Mutational analysis of a minibinder against a bacterial DUF2489 domain-containing protein

The target was a DUF2489 domain-containing protein from Bacteria.

Target sequence: MKMRHKEYIEKQRKRAANVAIGMLDGSIHYLEGAIELSSLRFEVGLPEDDKDFLAFTGVASEVDHLPIGAPRQYWSQEALYRHEPEIQQSIRWAKKISLSECKSIVARFNA

Starting binder sequence: QELTDEEVREAIRRLAEEGPPEFRFALDAIYGAGNGEEADLRFWYNWGTLKAAVPDRRVRRAVLRYLYEEAQAQ

In silico complex, binder last:
Amino acid sequence: MKMRHKEYIEKQRKRAANVAIGMLDGSIHYLEGAIELSSLRFEVGLPEDDKDFLAFTGVASEVDHLPIGAPRQYWSQEALYRHEPEIQQSIRWAKKISLSECKSIVARFNA
Amino acid sequence: QELTDEEVREAIRRLAEEGPPEFRFALDAIYGAGNGEEADLRFWYNWGTLKAAVPDRRVRRAVLRYLYEEAQAQ
Repeated sequence: MKMRHKEYIEKQRKRAANVAIGMLDGSIHYLEGAIELSSLRFEVGLPEDDKDFLAFTGVASEVDHLPIGAPRQYWSQEALYRHEPEIQQSIRWAKKISLSECKSIVARFNA
Repeated sequence: QELTDEEVREAIRRLAEEGPPEFRFALDAIYGAGNGEEADLRFWYNWGTLKAAVPDRRVRRAVLRYLYEEAQAQ
């Protein structure tokens, strides 16, 4: 257990880097990635006010009313269709205010 | 419908004059003396309060993007 704590942090740091890489290259949905980075904030062995991860906490909070990721399975096709324009606008907004932080996470943990 | 830059600047002015102190503190960090040193924006740290201060999501996002880009330009 104690040895696995440090291994767990390293695993979560690699996960954060991989998610951020996918957000940058388009292989991961940007808002799904942002929500995951927000969840990883407390698992990467950093202060709780780390600005790179705080940016994604802000993004995740901004999109908590939208059907992103697993919650989409509970929405009708009509509701998903009606929300798609807002999802696309939210991706554009999120990139404008978090792309630097996304790149920073890659630089910090992709080793 | 996106806000024009003038509409965003007016919204920022109103928030600075009539909004919660947390928003004004974030503005001071962005525009005050030592601008580049304060690019670490306090309103991210207090996001819940900032959401309450600017409840209109369209306005809030436009203001946040504008302020973020201003901080990056420094």

All structures and outcomes reflect a computed view of the interface, not laboratory measurements.

1. With R61Y in place, predicted binding fell sharply relative to the starting design. Arg61, on binder helix 4, had formed a salt bridge with target Glu62, hydrogen-bonded to Ser90 and rested against Trp93. The tyrosine variant could not be placed reliably on the target, possibly because a rigid, neutral ring suited this site less than a flexible cation.

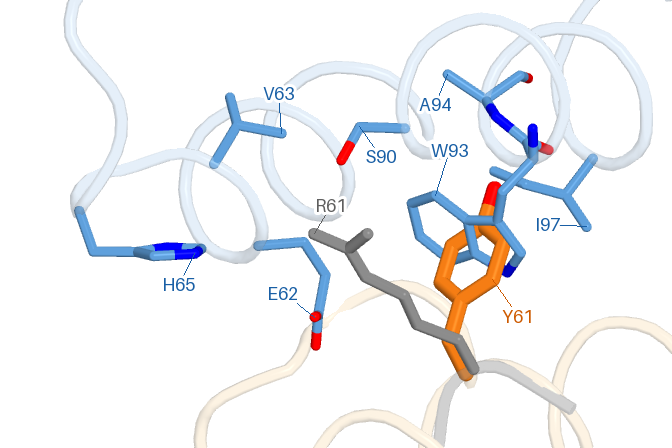
R61Y laid onto the earlier pose, with the old side chain gray, the new one orange and target residues, including Glu62, Ser90 and Trp93, blue. Dashes in these pictures mark polar contacts in a single prediction; the text goes by what most predictions agree on, which may be fewer bonds.

2. Y68I likely disfavored complex formation, and by a large margin. Tyr68, on binder helix 4, had lain against target Lys96, Ile97 and Glu101 and hydrogen-bonded to that glutamate. No dependable binding mode emerged with isoleucine, whose short, branched side chain has no hydrogen-bond donor.

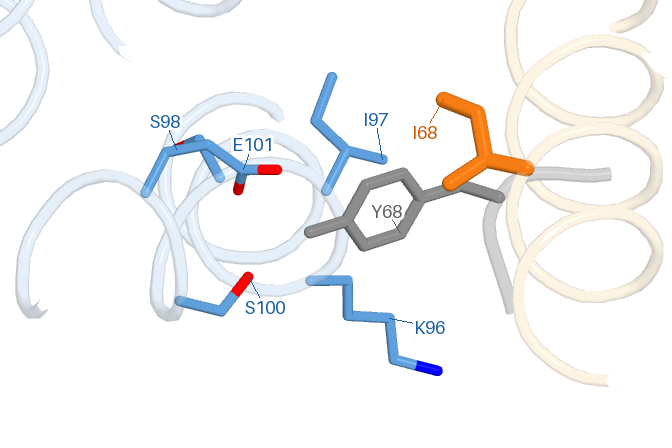
Y68I beside target Lys96, Ile97 and Glu101.

3. The binder bearing Y68M underperformed the running best in the prediction, and its position on the target was uncertain. Methionine is longer and more flexible than isoleucine and cost less, but hydrophobic bulk alone apparently could not replace tyrosine next to target Glu101.

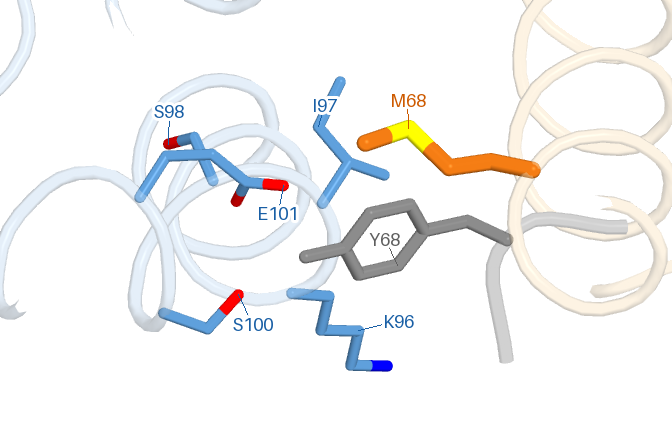
Y68M with target Lys96, Ile97 and Glu101.

4. The mutation R57E was made in helix 4, and the predicted outcome was a decline in binding. Binder Arg57 had touched target His65, whereas glutamate brought a negative charge close to target Glu62 and Glu86, suggesting repulsion. Binder Arg61 also lost its hydrogen bond to the Glu62 backbone.

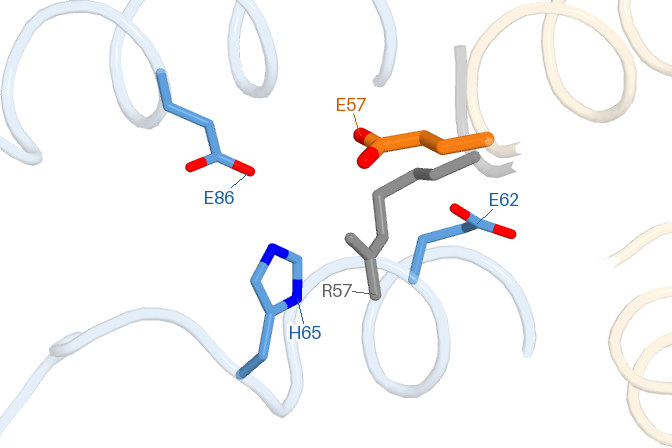
R57E near target Glu62, His65 and Glu86.

5. With Y68R in place, modelled binding stayed about level, and the starting design was retained. Arginine formed a salt bridge with target Glu101 and a hydrogen bond to the Ile97 backbone, consistent with a preference for a long side chain that donates hydrogen bonds. These gains may have been offset by its proximity to the positive target Lys51 and by lost contacts of binder Arg61 and Leu64 with target Trp93.

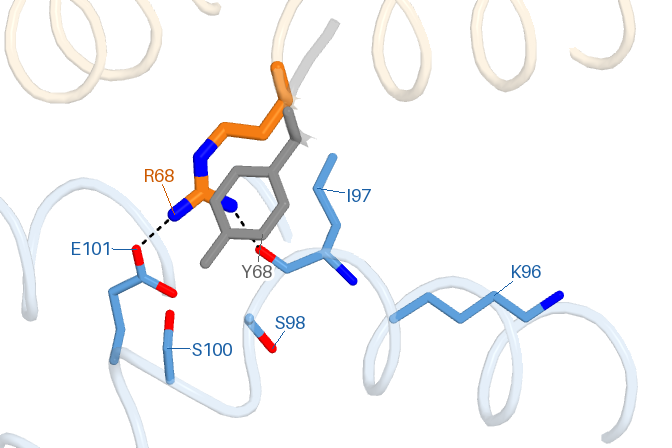
Y68R alongside target Lys96, Ile97 and Glu101.

6. D40V likely favored complex formation strongly, and this variant became the running best. Asp40, on binder helix 3, had made no persistent contact, whereas valine settled against target Lys51. A small nonpolar group plausibly suited the hydrocarbon stretch of that lysine. The gain came despite the loss of the hydrogen bond from binder Arg61 to the target Glu62 backbone.

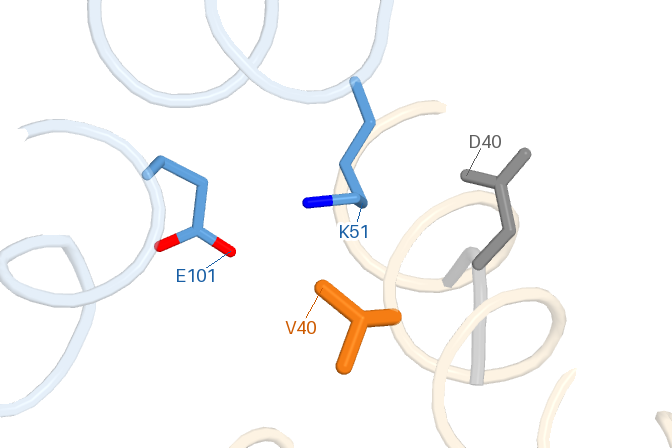
D40V with target Lys51 and Glu101.

7. The binder bearing R65L was predicted to outperform the running best, and the mutation was carried forward. Like arginine, leucine at this helix 4 position lay against target Lys96 and Ile97, and it may have helped by offering nonpolar surface without a positive charge beside the lysine. Elsewhere, binder Phe43 gained contact with target Ile97, while binder Leu64 lost contact with Trp93.

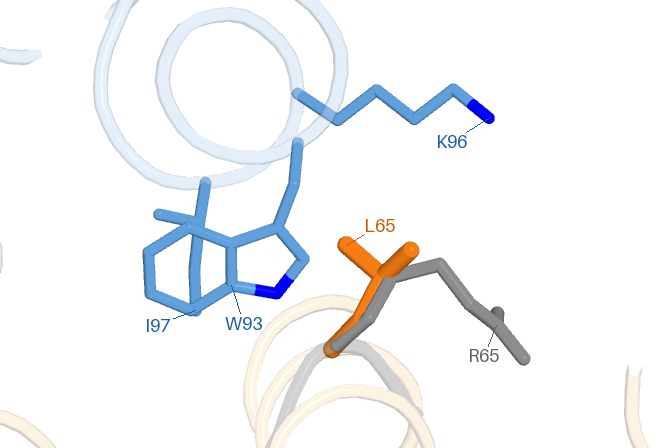
R65L beside target Trp93, Lys96 and Ile97.

8. The mutation V40R was introduced, and computed binding declined. Arginine only grazed target Lys51, where valine had packed, and binder Phe43 lost its contact with target Ile97. New polar contacts with target Glu62 did not compensate. A long cation was probably a poor neighbor for the lysine.

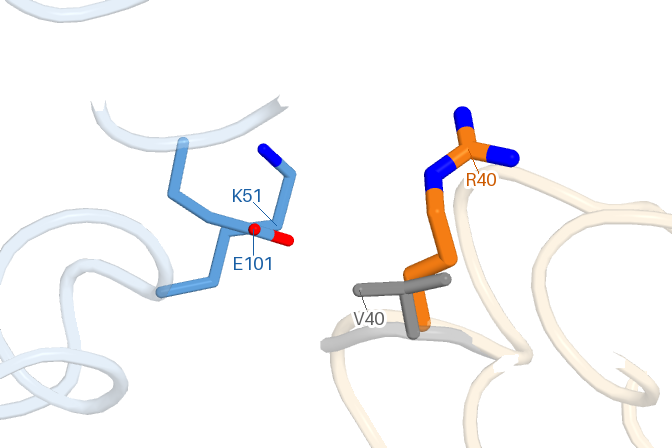
V40R near target Lys51 and Glu101.

9. With L65G and Y68P in place, predicted binding fell steeply. The original residues had together covered target Lys96, Ile97 and Glu101, and no reliable complex was obtained without them. Glycine removes the side chain and proline interrupts helical hydrogen bonding, so helix 4 may also have been destabilized, although the two effects could not be separated.

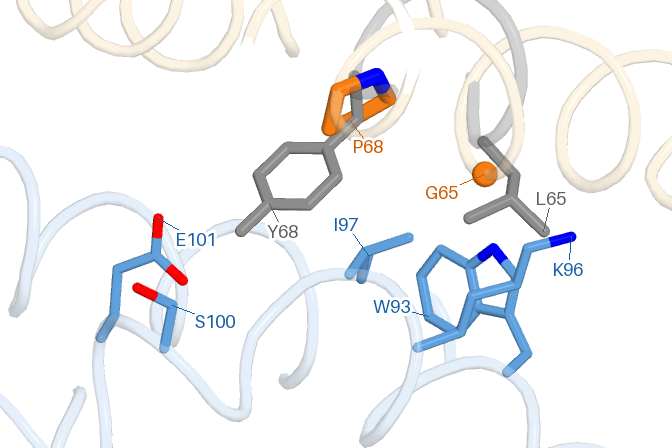
L65G and Y68P with target Trp93, Lys96, Ile97 and Glu101.

10. W47K together with Y68R likely disfavored complex formation. Trp47, on binder helix 3, had rested on target Gly58 and Trp93, but lysine found no lasting partner. Binder Arg68 again paired with target Glu101, and binder Arg42 gained a salt bridge to Asp49, while the binder's Val40, Phe43 and Trp44 lost packing contacts. The earlier neutrality of Y68R pointed toward W47K as the cause, though that comparison involved a different background.

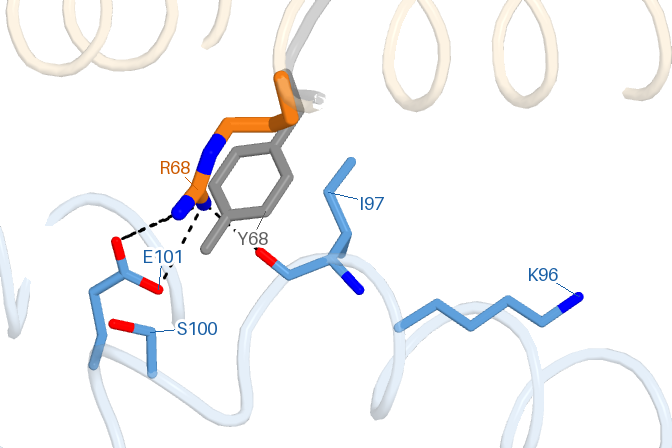
Y68R beside target Lys96, Ile97 and Glu101.

11. The binder bearing R61N was predicted to underperform the running best. Asparagine preserved the packing and backbone hydrogen bond with target Trp93 but gave up the salt bridge to Glu62 and the hydrogen bond to Ser90. Its shorter reach and lack of charge probably accounted for the decline.

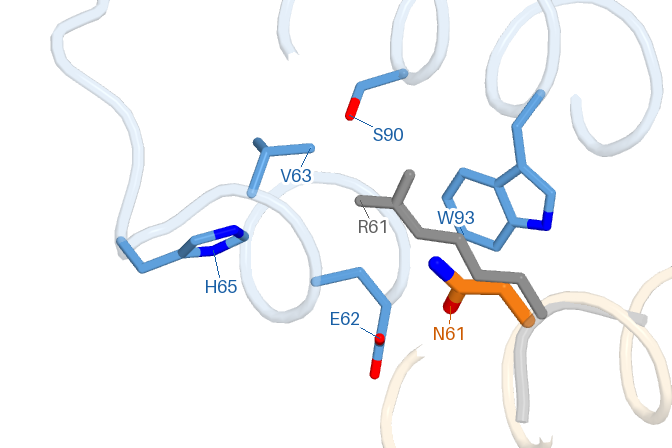
R61N among target Glu62, Ser90 and Trp93.

12. The mutations E37L and W44Y were made in helix 3, and the modelled outcome was a large decline. Binder Glu37 had only brushed target Lys51, and leucine made no stable contact. Tyr44 kept the tryptophan's packing against target Leu54, Ala55 and Ile97 and added Gly58, but lacked its hydrogen bond to Glu101. Binder Val40 and Phe43 also lost their packing, and neither mutation could be blamed alone.

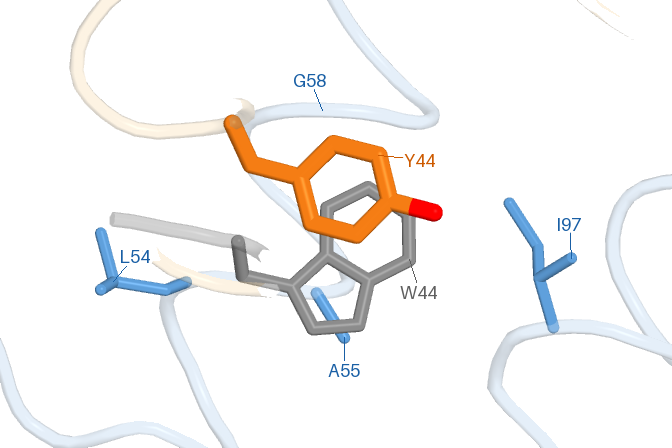
W44Y with target Leu54, Ala55, Gly58 and Ile97, the old binder laid onto the new pose.

13. With V40D in place, computed binding fell sharply. The restored aspartate scarcely reached target Lys51, and the hydrogen bond from binder Trp44 to target Glu101 and the salt bridge from binder Arg57 to target Glu62 disappeared. Taken with V40R, this suggested that position 40 preferred nonpolar packing to a charge of either sign.

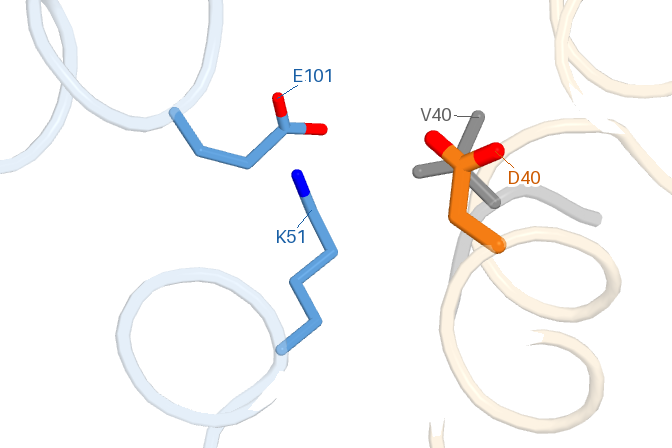
V40D beside target Lys51 and Glu101.

14. R61K likely left complex formation about unaffected, and arginine was kept. Lysine maintained contact with target Glu62, Ser90 and Trp93 and added a hydrogen bond to Gln89, although the Glu62 salt bridge was absent. A long, flexible cation therefore seemed sufficient even without that particular pairing.

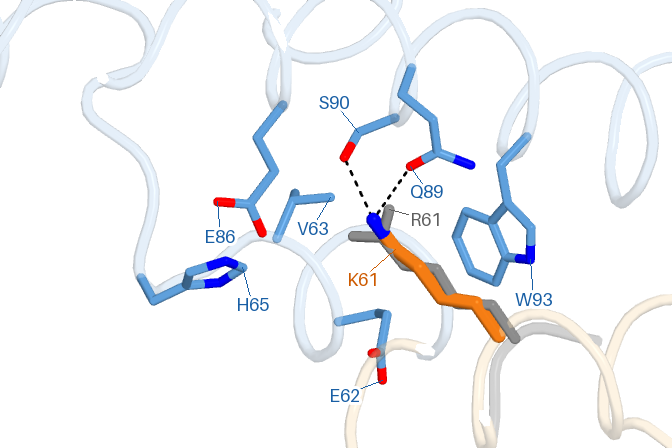
R61K among target Glu62, Gln89, Ser90 and Trp93.

15. The binder bearing Q72R performed like the running best in the prediction and was not adopted. Both glutamine and arginine, near the end of binder helix 4, made only marginal contact with target Ser100, so the position appeared to be peripheral.

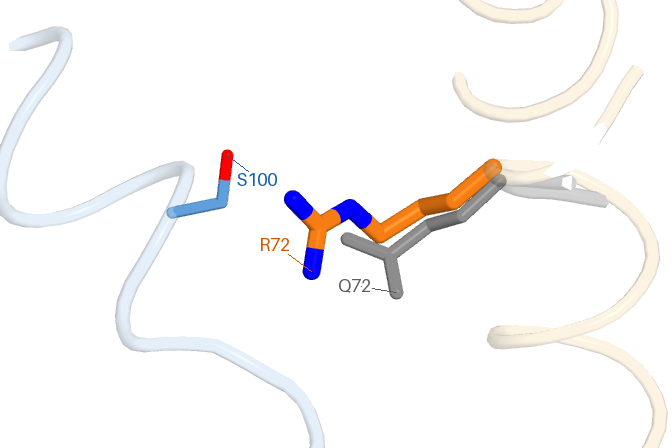
Q72R near target Ser100.

16. The mutation R61Y was made again, now alongside Val40 and Leu65, and predicted binding declined greatly. This time tyrosine was placed against target Glu62 and Trp93 and hydrogen-bonded to Ser90, without a salt bridge. Lysine had been tolerated with similar contacts, so the contacts alone did not explain the drop; loss of positive charge or flexibility may have contributed.

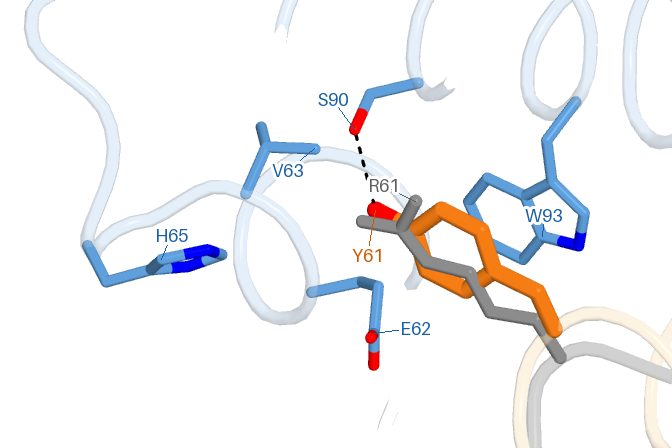
R61Y with target Glu62, Ser90 and Trp93.

17. With G34P and W47F in place, modelled binding rose, and both were carried forward. Binder position 34, in a loop, had no regular contact with the target before or after, although proline may have stiffened the loop. Phe47 stayed on target Gly58 but no longer reached Trp93, which binder Leu64 now touched, and binder Lys51 gained a salt bridge to target Glu62. The smaller ring may have let its neighbors settle, but neither mutation was tested alone.

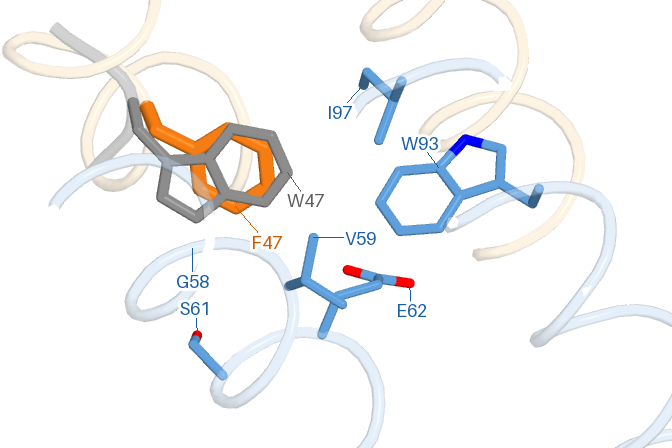
W47F beside target Gly58, Glu62 and Trp93.

18. L41R likely made little difference to complex formation, and leucine was retained. Arginine at this helix 3 position kept the contact with target Lys51 and added a salt bridge to Asp49. The cost of shedding water from the charged groups may have cancelled their attraction.

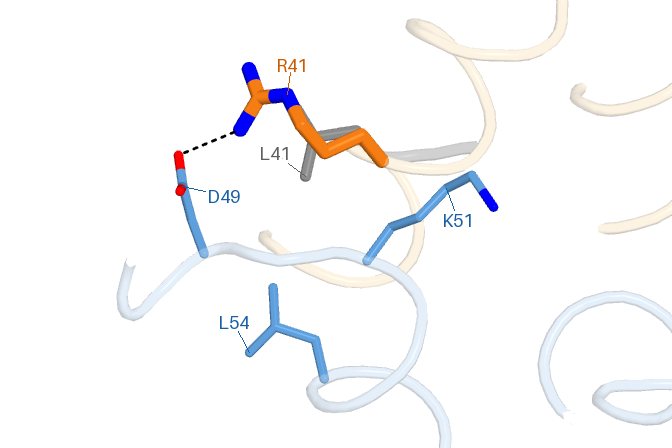
L41R with target Asp49, Lys51 and Leu54.

19. The binder bearing W44F was predicted to perform like the running best, which remained unchanged. Phenylalanine still lay against target Leu54 and Ala55, lost contact with Ile97, and touched Glu101 without a hydrogen bond, while binder Phe47 reached target Trp93. The tryptophan's hydrogen bond thus appeared dispensable here, making its loss an unlikely sole explanation for variant 12.

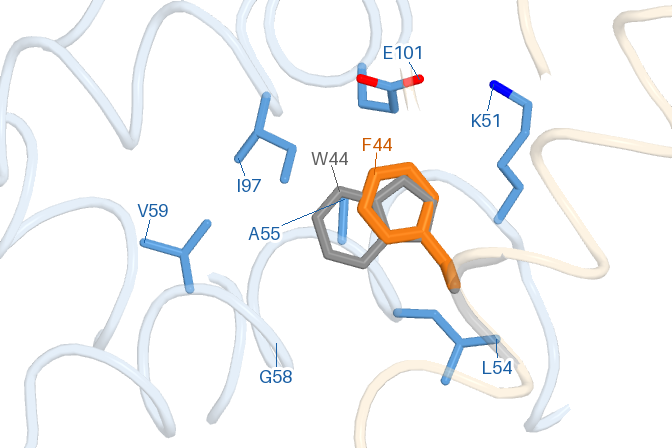
W44F among target Leu54, Ala55, Ile97 and Glu101.

The best design overall was variant 17, which carried G34P, D40V, W47F and R65L. Its predicted binding was far better than that of the starting design, and its interface was modelled with confidence.

Final binder sequence: QELTDEEVREAIRRLAEEGPPEFRFALDAIYGAPNGEEAVLRFWYNFGTLKAAVPDRRVRRAVLLYLYEEAQAQ

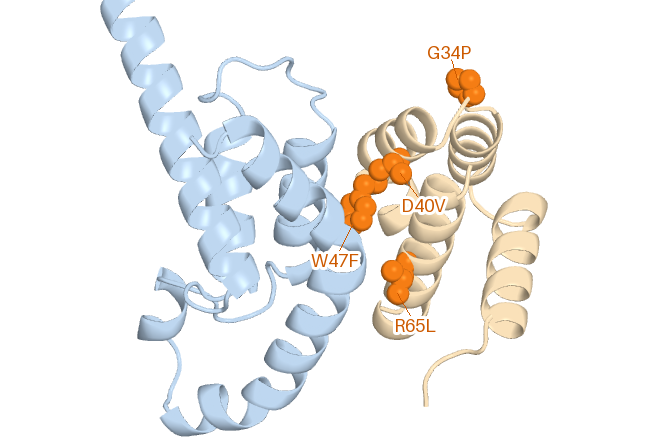
The final complex, with the target pale blue, the binder pale orange and side chains that differ from the start as orange spheres.

Overall, the predictions favored a binder that presented nonpolar side chains along helix 3: Val40 and Leu41 against target Lys51, Phe43 against Ile97, tryptophan or phenylalanine at position 44 over Leu54 and Ala55, Tyr45 by Asp49 and Leu54, and an aromatic ring at position 47 over Gly58. Around target Glu62 they favored positive charge, supplied by binder Lys51, Arg57, Arg60 and either arginine or lysine at position 61, which also reached target Ser90 and Trp93. Further along helix 4, Leu64 met target Trp93, leucine was preferred to arginine at position 65 against target Lys96 and Ile97, and position 68 did best with a long hydrogen-bond donor, tyrosine or arginine, directed at target Glu101.

Binder positions 41 and 72 accepted arginine without predicted benefit. The predictions argued against a charge at position 40, an acidic residue at 57, a short or aromatic neutral residue at 61, and a purely nonpolar one at 68. On the weaker evidence of paired mutations, they also disfavored lysine at 47, E37L combined with W44Y, and glycine and proline in the contacting part of helix 4.